Client: The target is a nucleotidyltransferase: MTITPEAPTLNAPVDVRFTKAGTPLAVRYDGRIWAVTEEPVHWFTRDSWWETRRSVPVGVGNVVDIEHWRVQVRLGGSESQLRTFELRREPLAEQWVLEAITDS

My starting minibinder is: DEIEEAAKEFVRLFAKNGGKPDSELKRKLAKFFINSKNYYKLMKLLYELLAEESEDLLDSFDEWFWDNHDEIEELVEKLKKEEKQ

A model of the two together, with the target as the first chain:
């Protein structure tokens, strides 16, 4: 019997502050504010389950893109507190989710 | 460089004001952010300098900026318009 360390899939709800230009500036996670200190990476994916649903009743179904950010964040001034946050949002839910944390 | 010296001045004044910027200090911060390509470099530098001063001061800035970044961004837009005259 081996305990396999898995990178945890956190999927924890987080709050994110954004600039007016729409780029992340800080993330509140676990009661702490993590500041974004490098230019973030931004992309979208399509949820394929929308593509496979056959019936769209009278209205037109909208394609909902899942929004992703990868941000470099810092807690305090110590370099030992640098992390990469993988953020994800279903646009209609408005709630950002912290999908994964890795060391920077 | 000029960005580093401006950041040091901001941190000194922020500490002097007890972690609550007055309107002039808010205006100084807004001027740092006018050039958006320097935003993240400035934030990284500010956090380093605040932490050198004290973790309590850094915490104060985190909470203040979390609550007040909208106001700073509005000042940035106002200052950009003034420069175009």
């Amino acid at each position: 019997m081996t305990i396999t360390p898995e990178a945890p899939t956190l999927n924890a709800p987080v709050d994110v502050r954004f600039t007016k230009a729409g780029t992340p500036l800080a993330v509140r996670y676990d009661g702490r504010i993590w500041a974004v200190t490098e230019e973030p990476v931004h992309w979208f994916t399509r949820d394929s389950w929308w593509e496979t649903r056959r019936s769209v009743p009278v209205g037109v179904g909208n394609v909902v893109d899942i929004e992703h950010w990868r941000v470099q964040v810092r807690l305090g001034g110590s370099e030992s507190q640098l992390r990469t946050f993988e953020l994800r949002r279903e646009p209609l839910a408005e709630q950002w989710v912290l999908e994964a944390i890795t060391d920077s | 460089d000029e960005i580093e010296e401006a950041a040091k001045e901001f941190v000194r004044l922020f500490a002097k004001n007890g972690g609550k910027p007055d309107s002039e200090l808010k205006r100084k911060l807004a001027k740092f952010f006018i050039n958006s390509k320097n935003y993240y470099k400035l934030m990284k530098l500010l956090y380093e300098l605040l932490a050198e001063e004290s973790e309590d001061l850094l915490d104060s800035f985190d909470e203040w900026f979390w609550d007040n970044h909208d106001e700073i961004e509005e000042l940035v837009e106002k200052l950009k318009k003034e420069e175009k005259q």

Consultant: Every structure and binding outcome here comes from computation rather than experiment.

Client: Would I regret ordering the binder with Glu63Arg, Trp66Leu and Glu73Asp?

Consultant: Probably; predicted binding gets far worse. In the starting binder, Glu63 forms a salt bridge with target Arg28, Trp66 lies across the target's strands, and Glu73 hydrogen-bonds to the backbone of target Lys20. The variant has no reliable pose, so no single swap can be blamed. The starting design remains the incumbent, the best so far.

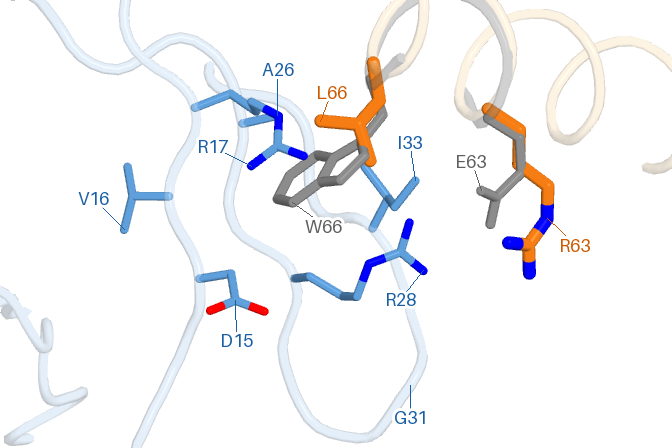
Trp66Leu and Glu63Arg on the earlier pose near target Arg17, Arg28 and Ile33, with old side chains gray, new ones orange and target residues blue. Dashes in these pictures mark polar contacts in a single prediction; the text counts only contacts that most of the models share.

Client: Is Trp66Ser alone better, worse or the same as the incumbent?

Consultant: Far worse, by prediction. Binder Trp66, on helix 4, covers target Asp15 to Arg17, Ala26 to Arg28 and Ile33, and makes a backbone hydrogen bond to Arg17. With serine, the binder cannot be placed with confidence, presumably because a tiny side chain cannot replace the broad indole ring.

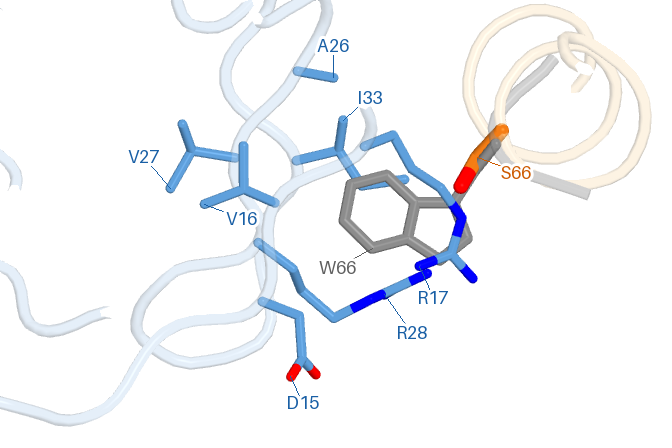
Trp66Ser on the earlier pose, near target Arg17, Ala26 and Arg28.

Client: I'm thinking about Tyr47Leu, Asp62Val and Trp66Arg. Worth it?

Consultant: Probably not; binding is predicted to fall steeply. In the incumbent, Tyr47 rests on target Ala35 and Asp62 on target Ile33, but the variant has no dependable pose to compare. Arginine at 66 would bring positive charge near target Arg17 and Arg28, a plausible problem, though the other swaps may contribute.

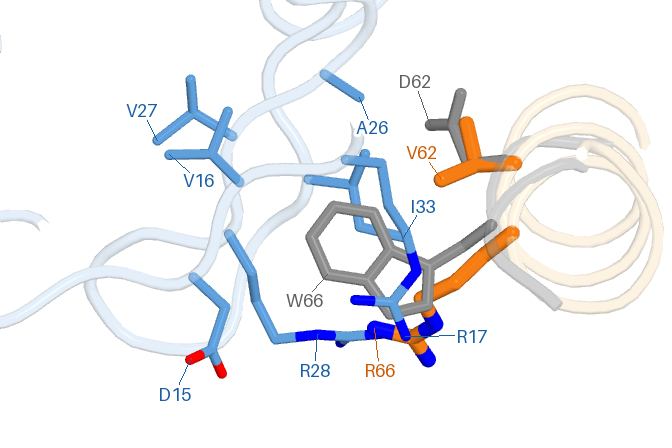
Trp66Arg and Asp62Val on the earlier pose, near target Arg17, Arg28 and Ile33.

Client: Would I regret Leu46Ile, Asp62Gln and Leu79Phe?

Consultant: Probably; modelled binding is much worse. Binder Gln62 keeps the contact with target Ile33 and adds a hydrogen bond to its backbone, while binder positions 46 and 79 make no steady contact before or after. The contacts don't explain this loss.

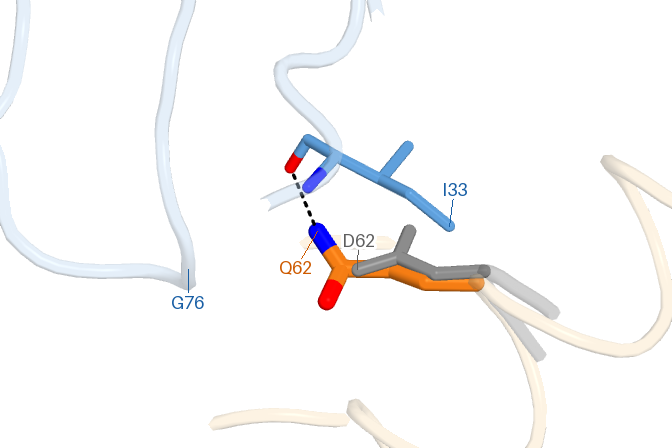
Asp62Gln beside target Ile33 and Gly76.

Client: How does Tyr40Thr with Met43Trp and Glu48Asp compare with the incumbent?

Consultant: It is predicted to be far worse. On helix 3, binder Tyr40 hydrogen-bonds to target Thr23 and the Pro24 backbone, and lies along target Val36 to Pro40. Threonine only grazes that stretch, and Trp43, like the methionine, hardly reaches the target. Binder Asp48 gains a salt bridge with target Arg74, but binder Lys44 loses its own with target Glu38 and sits near that positive arginine. Losing the tyrosine is a likely cause, though not an isolated one.

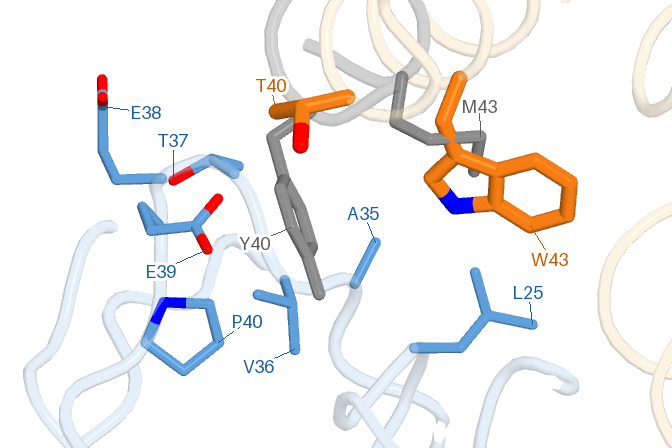
Tyr40Thr and Met43Trp near target Leu25 and Ala35 to Pro40.

Client: Are Glu48Asp, Trp66Lys and His69Asp worth trying together?

Consultant: Probably not; a large drop in binding is expected. Of the tryptophan's partners, binder Lys66 keeps only target Arg17, a like charge. Binder Asp69 gives up target Arg17 and Leu25 for a faint touch on Lys20, and binder position 48 stays marginal. The pose shifts, making some new contacts but costing binder Tyr39 and Tyr40 old ones.

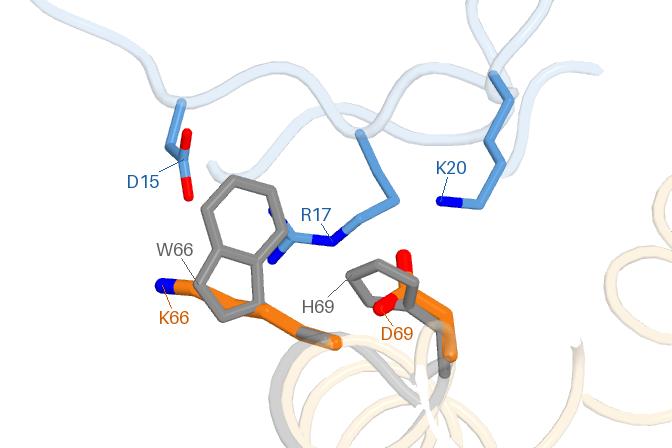
Trp66Lys and His69Asp near target Asp15, Arg17 and Lys20, with the old binder laid onto the new pose.

Client: Is Glu55Gln something I'd regret ordering?

Consultant: Probably; predicted binding gets worse. Binder Glu55 only skims target Gly76 and Gly77, whereas glutamine contacts target Arg32 and hydrogen-bonds to the Ile33 and Gly76 backbones. But the pose shifts, and binder Tyr40 loses its hydrogen bonds to target Thr23 and Pro24. The local gain seems to come at a greater cost elsewhere.

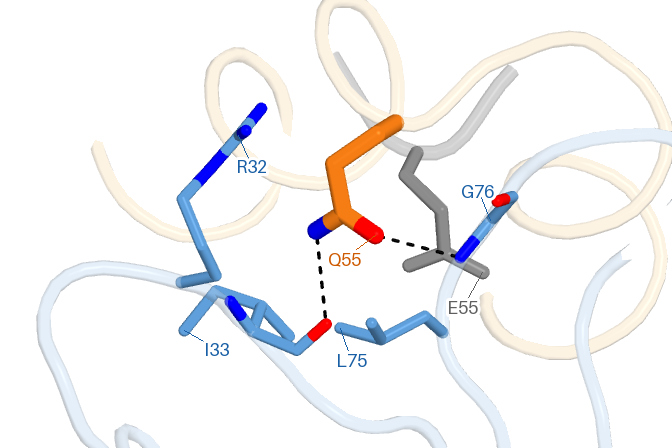
Glu55Gln near target Arg32, Ile33 and Gly76, with the old binder laid onto the new pose.

Client: Is Asp62Val by itself better, worse or the same?

Consultant: Worse, as computed. Valine sits against target Ile33 just as aspartate does. Binder Asp59 gains a salt bridge to target Arg32, while binder Glu63 loses its bridge to target Arg28. That trade may be unfavorable, and a greasier neighbor for Ile33 apparently doesn't compensate.

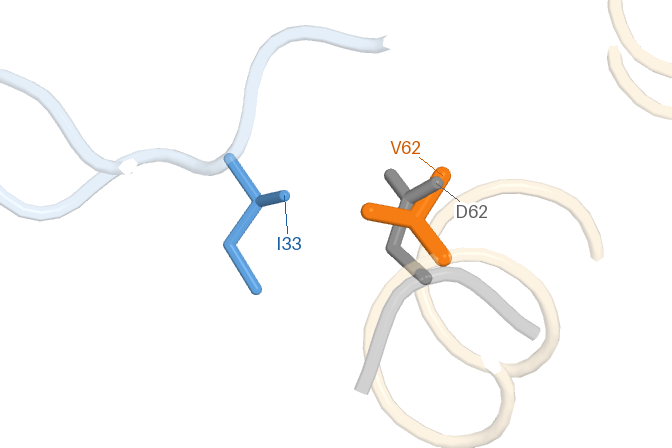
Asp62Val beside target Ile33.

Client: What about Asp62Phe, Trp66Asp and Glu73Gln? Worth it?

Consultant: Probably not; binding is predicted to fall sharply. In the incumbent these positions meet target Ile33, the strand surface and Lys20, but no trustworthy pose emerges for the variant. Aspartate might seem suited to the target arginines around binder position 66, yet in this combination it doesn't make up for the ring.

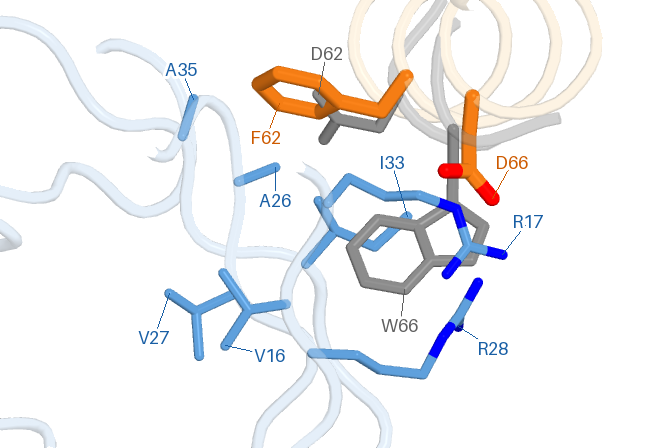
Trp66Asp and Asp62Phe on the earlier pose, near target Arg17, Arg28 and Ile33.

Client: Would I regret Glu63Ile?

Consultant: Probably; computed binding is far worse. Isoleucine cannot form the salt bridge to target Arg28 and only brushes target Ile33. Farther along helix 4, binder Glu73 loses its contact with target Thr19 and its hydrogen bond to Lys20, suggesting that the bridge helps seat the whole helix.

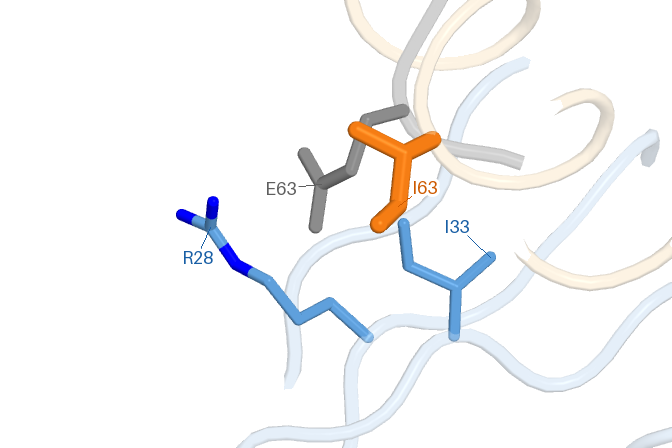
Glu63Ile beside target Arg28 and Ile33.

Client: Where does Glu73Thr stand against the incumbent?

Consultant: It is predicted to bind worse. Binder Glu73 leans on the target loop at Thr19 and Lys20 and hydrogen-bonds to its backbone. Threonine makes only glancing contact, probably because it is too short, and binder His69 also slips off target Leu25.

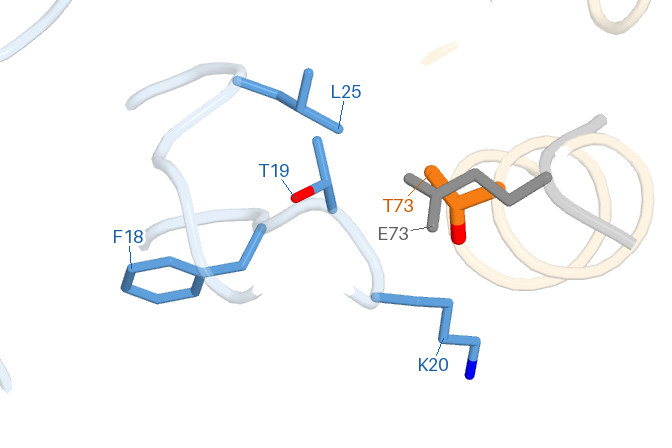
Glu73Thr near target Thr19, Lys20 and Leu25.

Client: I'm considering Tyr47Phe, His69Phe and Glu73Gln. Worth it?

Consultant: Probably not; binding is expected to fall. All the swapped positions keep their old contacts, with binder Phe47 adding target Thr37 and Arg74, and binder Phe69 adding target Phe18. The contacts don't account for the decline; touching more of the target is no guarantee of improvement.

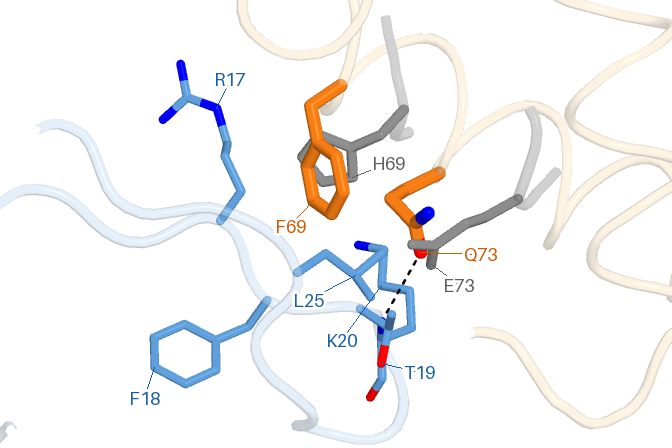
His69Phe and Glu73Gln near target Arg17 to Lys20 and Leu25.

Client: Is Lys44Gly a swap I'd regret?

Consultant: Probably; modelled binding gets worse. The binder loses its salt bridge to target Glu38, and glycine scarcely meets target Thr37 and Arg74. Glycine also tends to destabilize helices, which could add to the cost in helix 3.

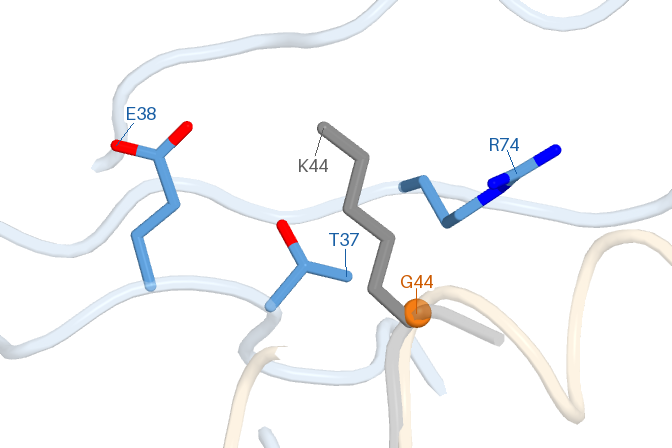
Lys44Gly near target Thr37, Glu38 and Arg74.

Client: Is His69Asn better, worse or the same?

Consultant: Worse, by prediction. Binder His69 lies against target Arg17 and Leu25, but asparagine keeps only Leu25, and binder Glu73 loses its hydrogen bond to target Lys20. The smaller amide seems to fit this spot less well than the histidine ring.

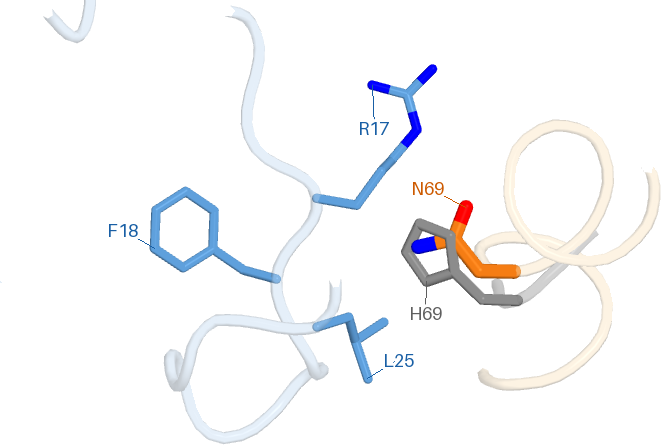
His69Asn near target Arg17, Phe18 and Leu25.

Client: Is a step with Asp1Ser, Arg12Asp and Asp70Glu worth it?

Consultant: Probably, yes. A gain in binding is predicted. These binder positions lie at the N-terminus, in helix 1 and in helix 4, and none has a steady target contact before or after. The contacts offer no explanation, and no single swap can take the credit. All three carry forward into the new incumbent.

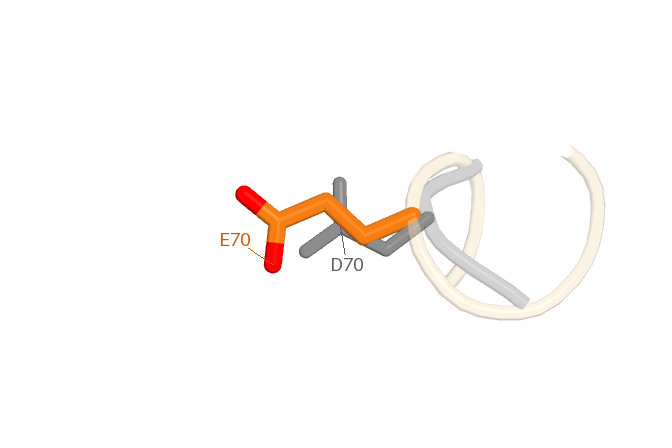
Asp70Glu, with no target residue close enough to be drawn.

Client: Would I regret adding Glu73Met to that?

Consultant: Probably; predicted binding gets much worse. Methionine is long but lacks the carboxylate that hydrogen-bonds to the target Lys20 backbone, and it only grazes Lys20 and Leu25. Binder Glu55, Glu63 and Trp66 also lose contacts with target Gly77, Ile33 and Val16, respectively. Position 73 appears to need a polar tip as well as reach.

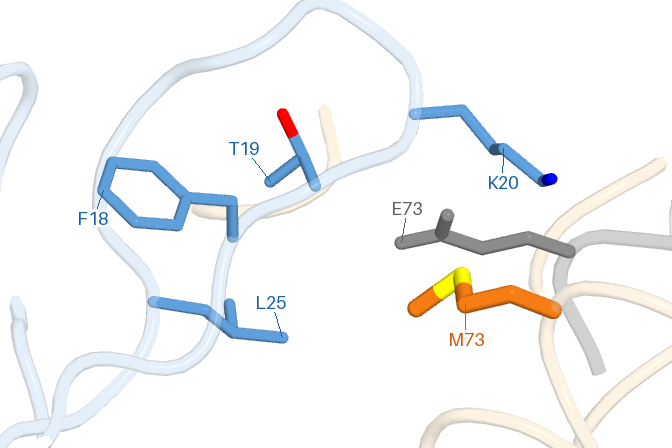
Glu73Met near target Thr19, Lys20 and Leu25.

Client: Is Met43Leu better, worse or the same as the incumbent?

Consultant: Better, as modelled. In the incumbent, Met43 on helix 3 has no steady target contact, while leucine lightly touches target Leu25. A less flexible hydrophobic side chain may settle more easily there, though such a light touch is thin evidence. Leu43 joins the incumbent.

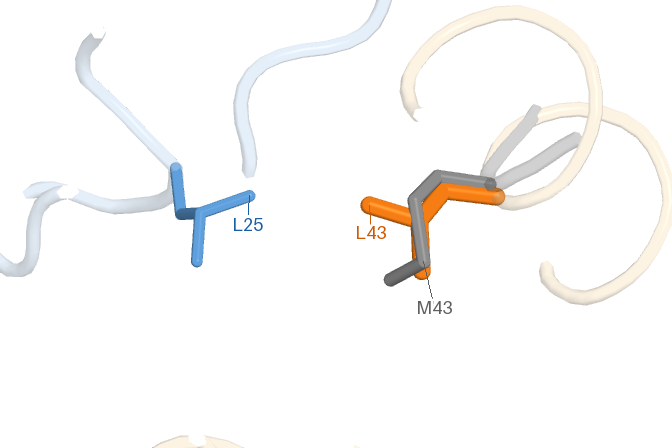
Met43Leu beside target Leu25.

Client: I'm thinking about Leu43Phe, Tyr47Phe and Glu63Asp. Worth it?

Consultant: Probably not; binding is predicted to fall a long way. The incumbent has Leu43 near target Leu25, Tyr47 on target Ala35 and Arg74, and Glu63 paired with target Arg28. The variant cannot be placed reliably. Aspartate may be too short for that salt bridge, or Phe43 too bulky, but this step doesn't separate the swaps.

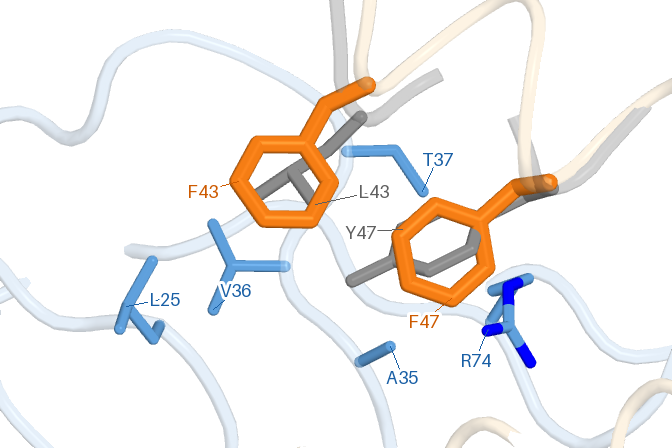
Tyr47Phe and Leu43Phe on the earlier pose, near target Leu25, Ala35 and Arg74.

Client: Would I regret His69Phe on its own?

Consultant: Probably; computed binding gets worse. Phenylalanine keeps target Leu25 but trades Arg17 for Thr19. Binder Tyr40 gains contact with target Leu25, while binder Glu55 loses its hydrogen bond to the target Gly77 backbone. Together with the asparagine result, this suggests that a polar ring suits a spot between an arginine and a leucine.

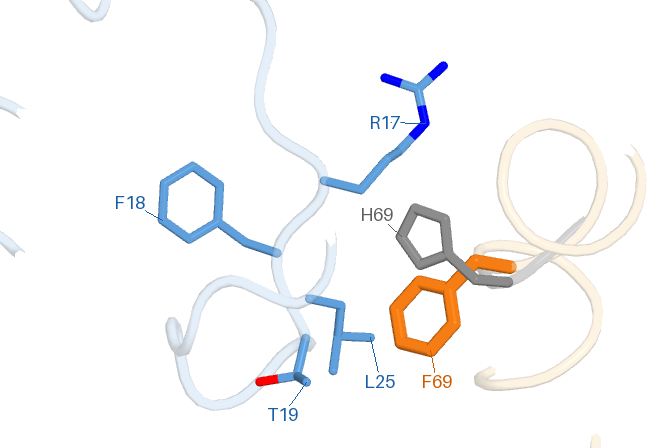
His69Phe near target Arg17, Thr19 and Leu25.

Client: Which design comes out best overall?

Consultant: The one carrying Asp1Ser, Arg12Asp, Met43Leu and Asp70Glu. It is predicted to bind better than the start, with a confidently modelled interface. Its sequence is: SEIEEAAKEFVDLFAKNGGKPDSELKRKLAKFFINSKNYYKLLKLLYELLAEESEDLLDSFDEWFWDNHEEIEELVEKLKKEEKQ

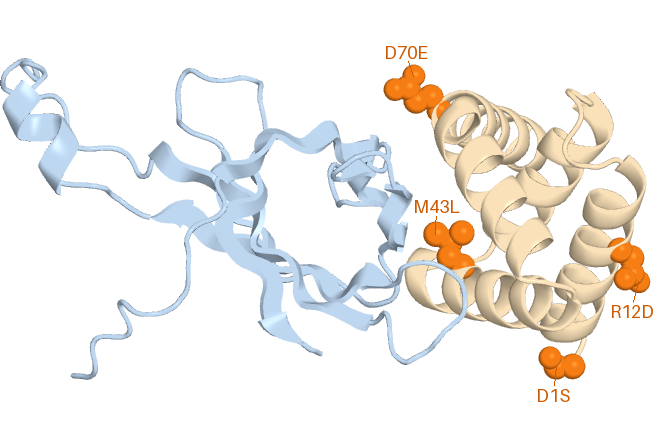
The whole final complex, target pale blue and binder pale orange, with side chains that differ from the start as orange spheres.

Client: So what does this target want from a binder?

Consultant: The predictions favor helices 3 and 4 laid across its strands and neighboring loops. On helix 4, the strongest evidence is for the broad ring of Trp66 over the strands, Glu63 paired with target Arg28, and a long, polar Glu73 reaching the target Lys20 backbone. They also favor binder His69 between target Arg17 and Leu25, and binder Asp62, which rests on target Ile33 and in the final design pairs with target Arg74.

On helix 3, they favor Lys44 opposite target Glu38 and leucine at 43. Binder Tyr40, with its ring and hydrogen bonds, also looks important, though no swap isolates it.

They argue against replacing the tryptophan, breaking the salt bridges at 44 and 63, or making binder positions 62, 63, 69 or 73 hydrophobic. New contacts that shift the pose also fare poorly. The predicted gains come from swaps at the edge of the interface or away from it, with its central residues left intact.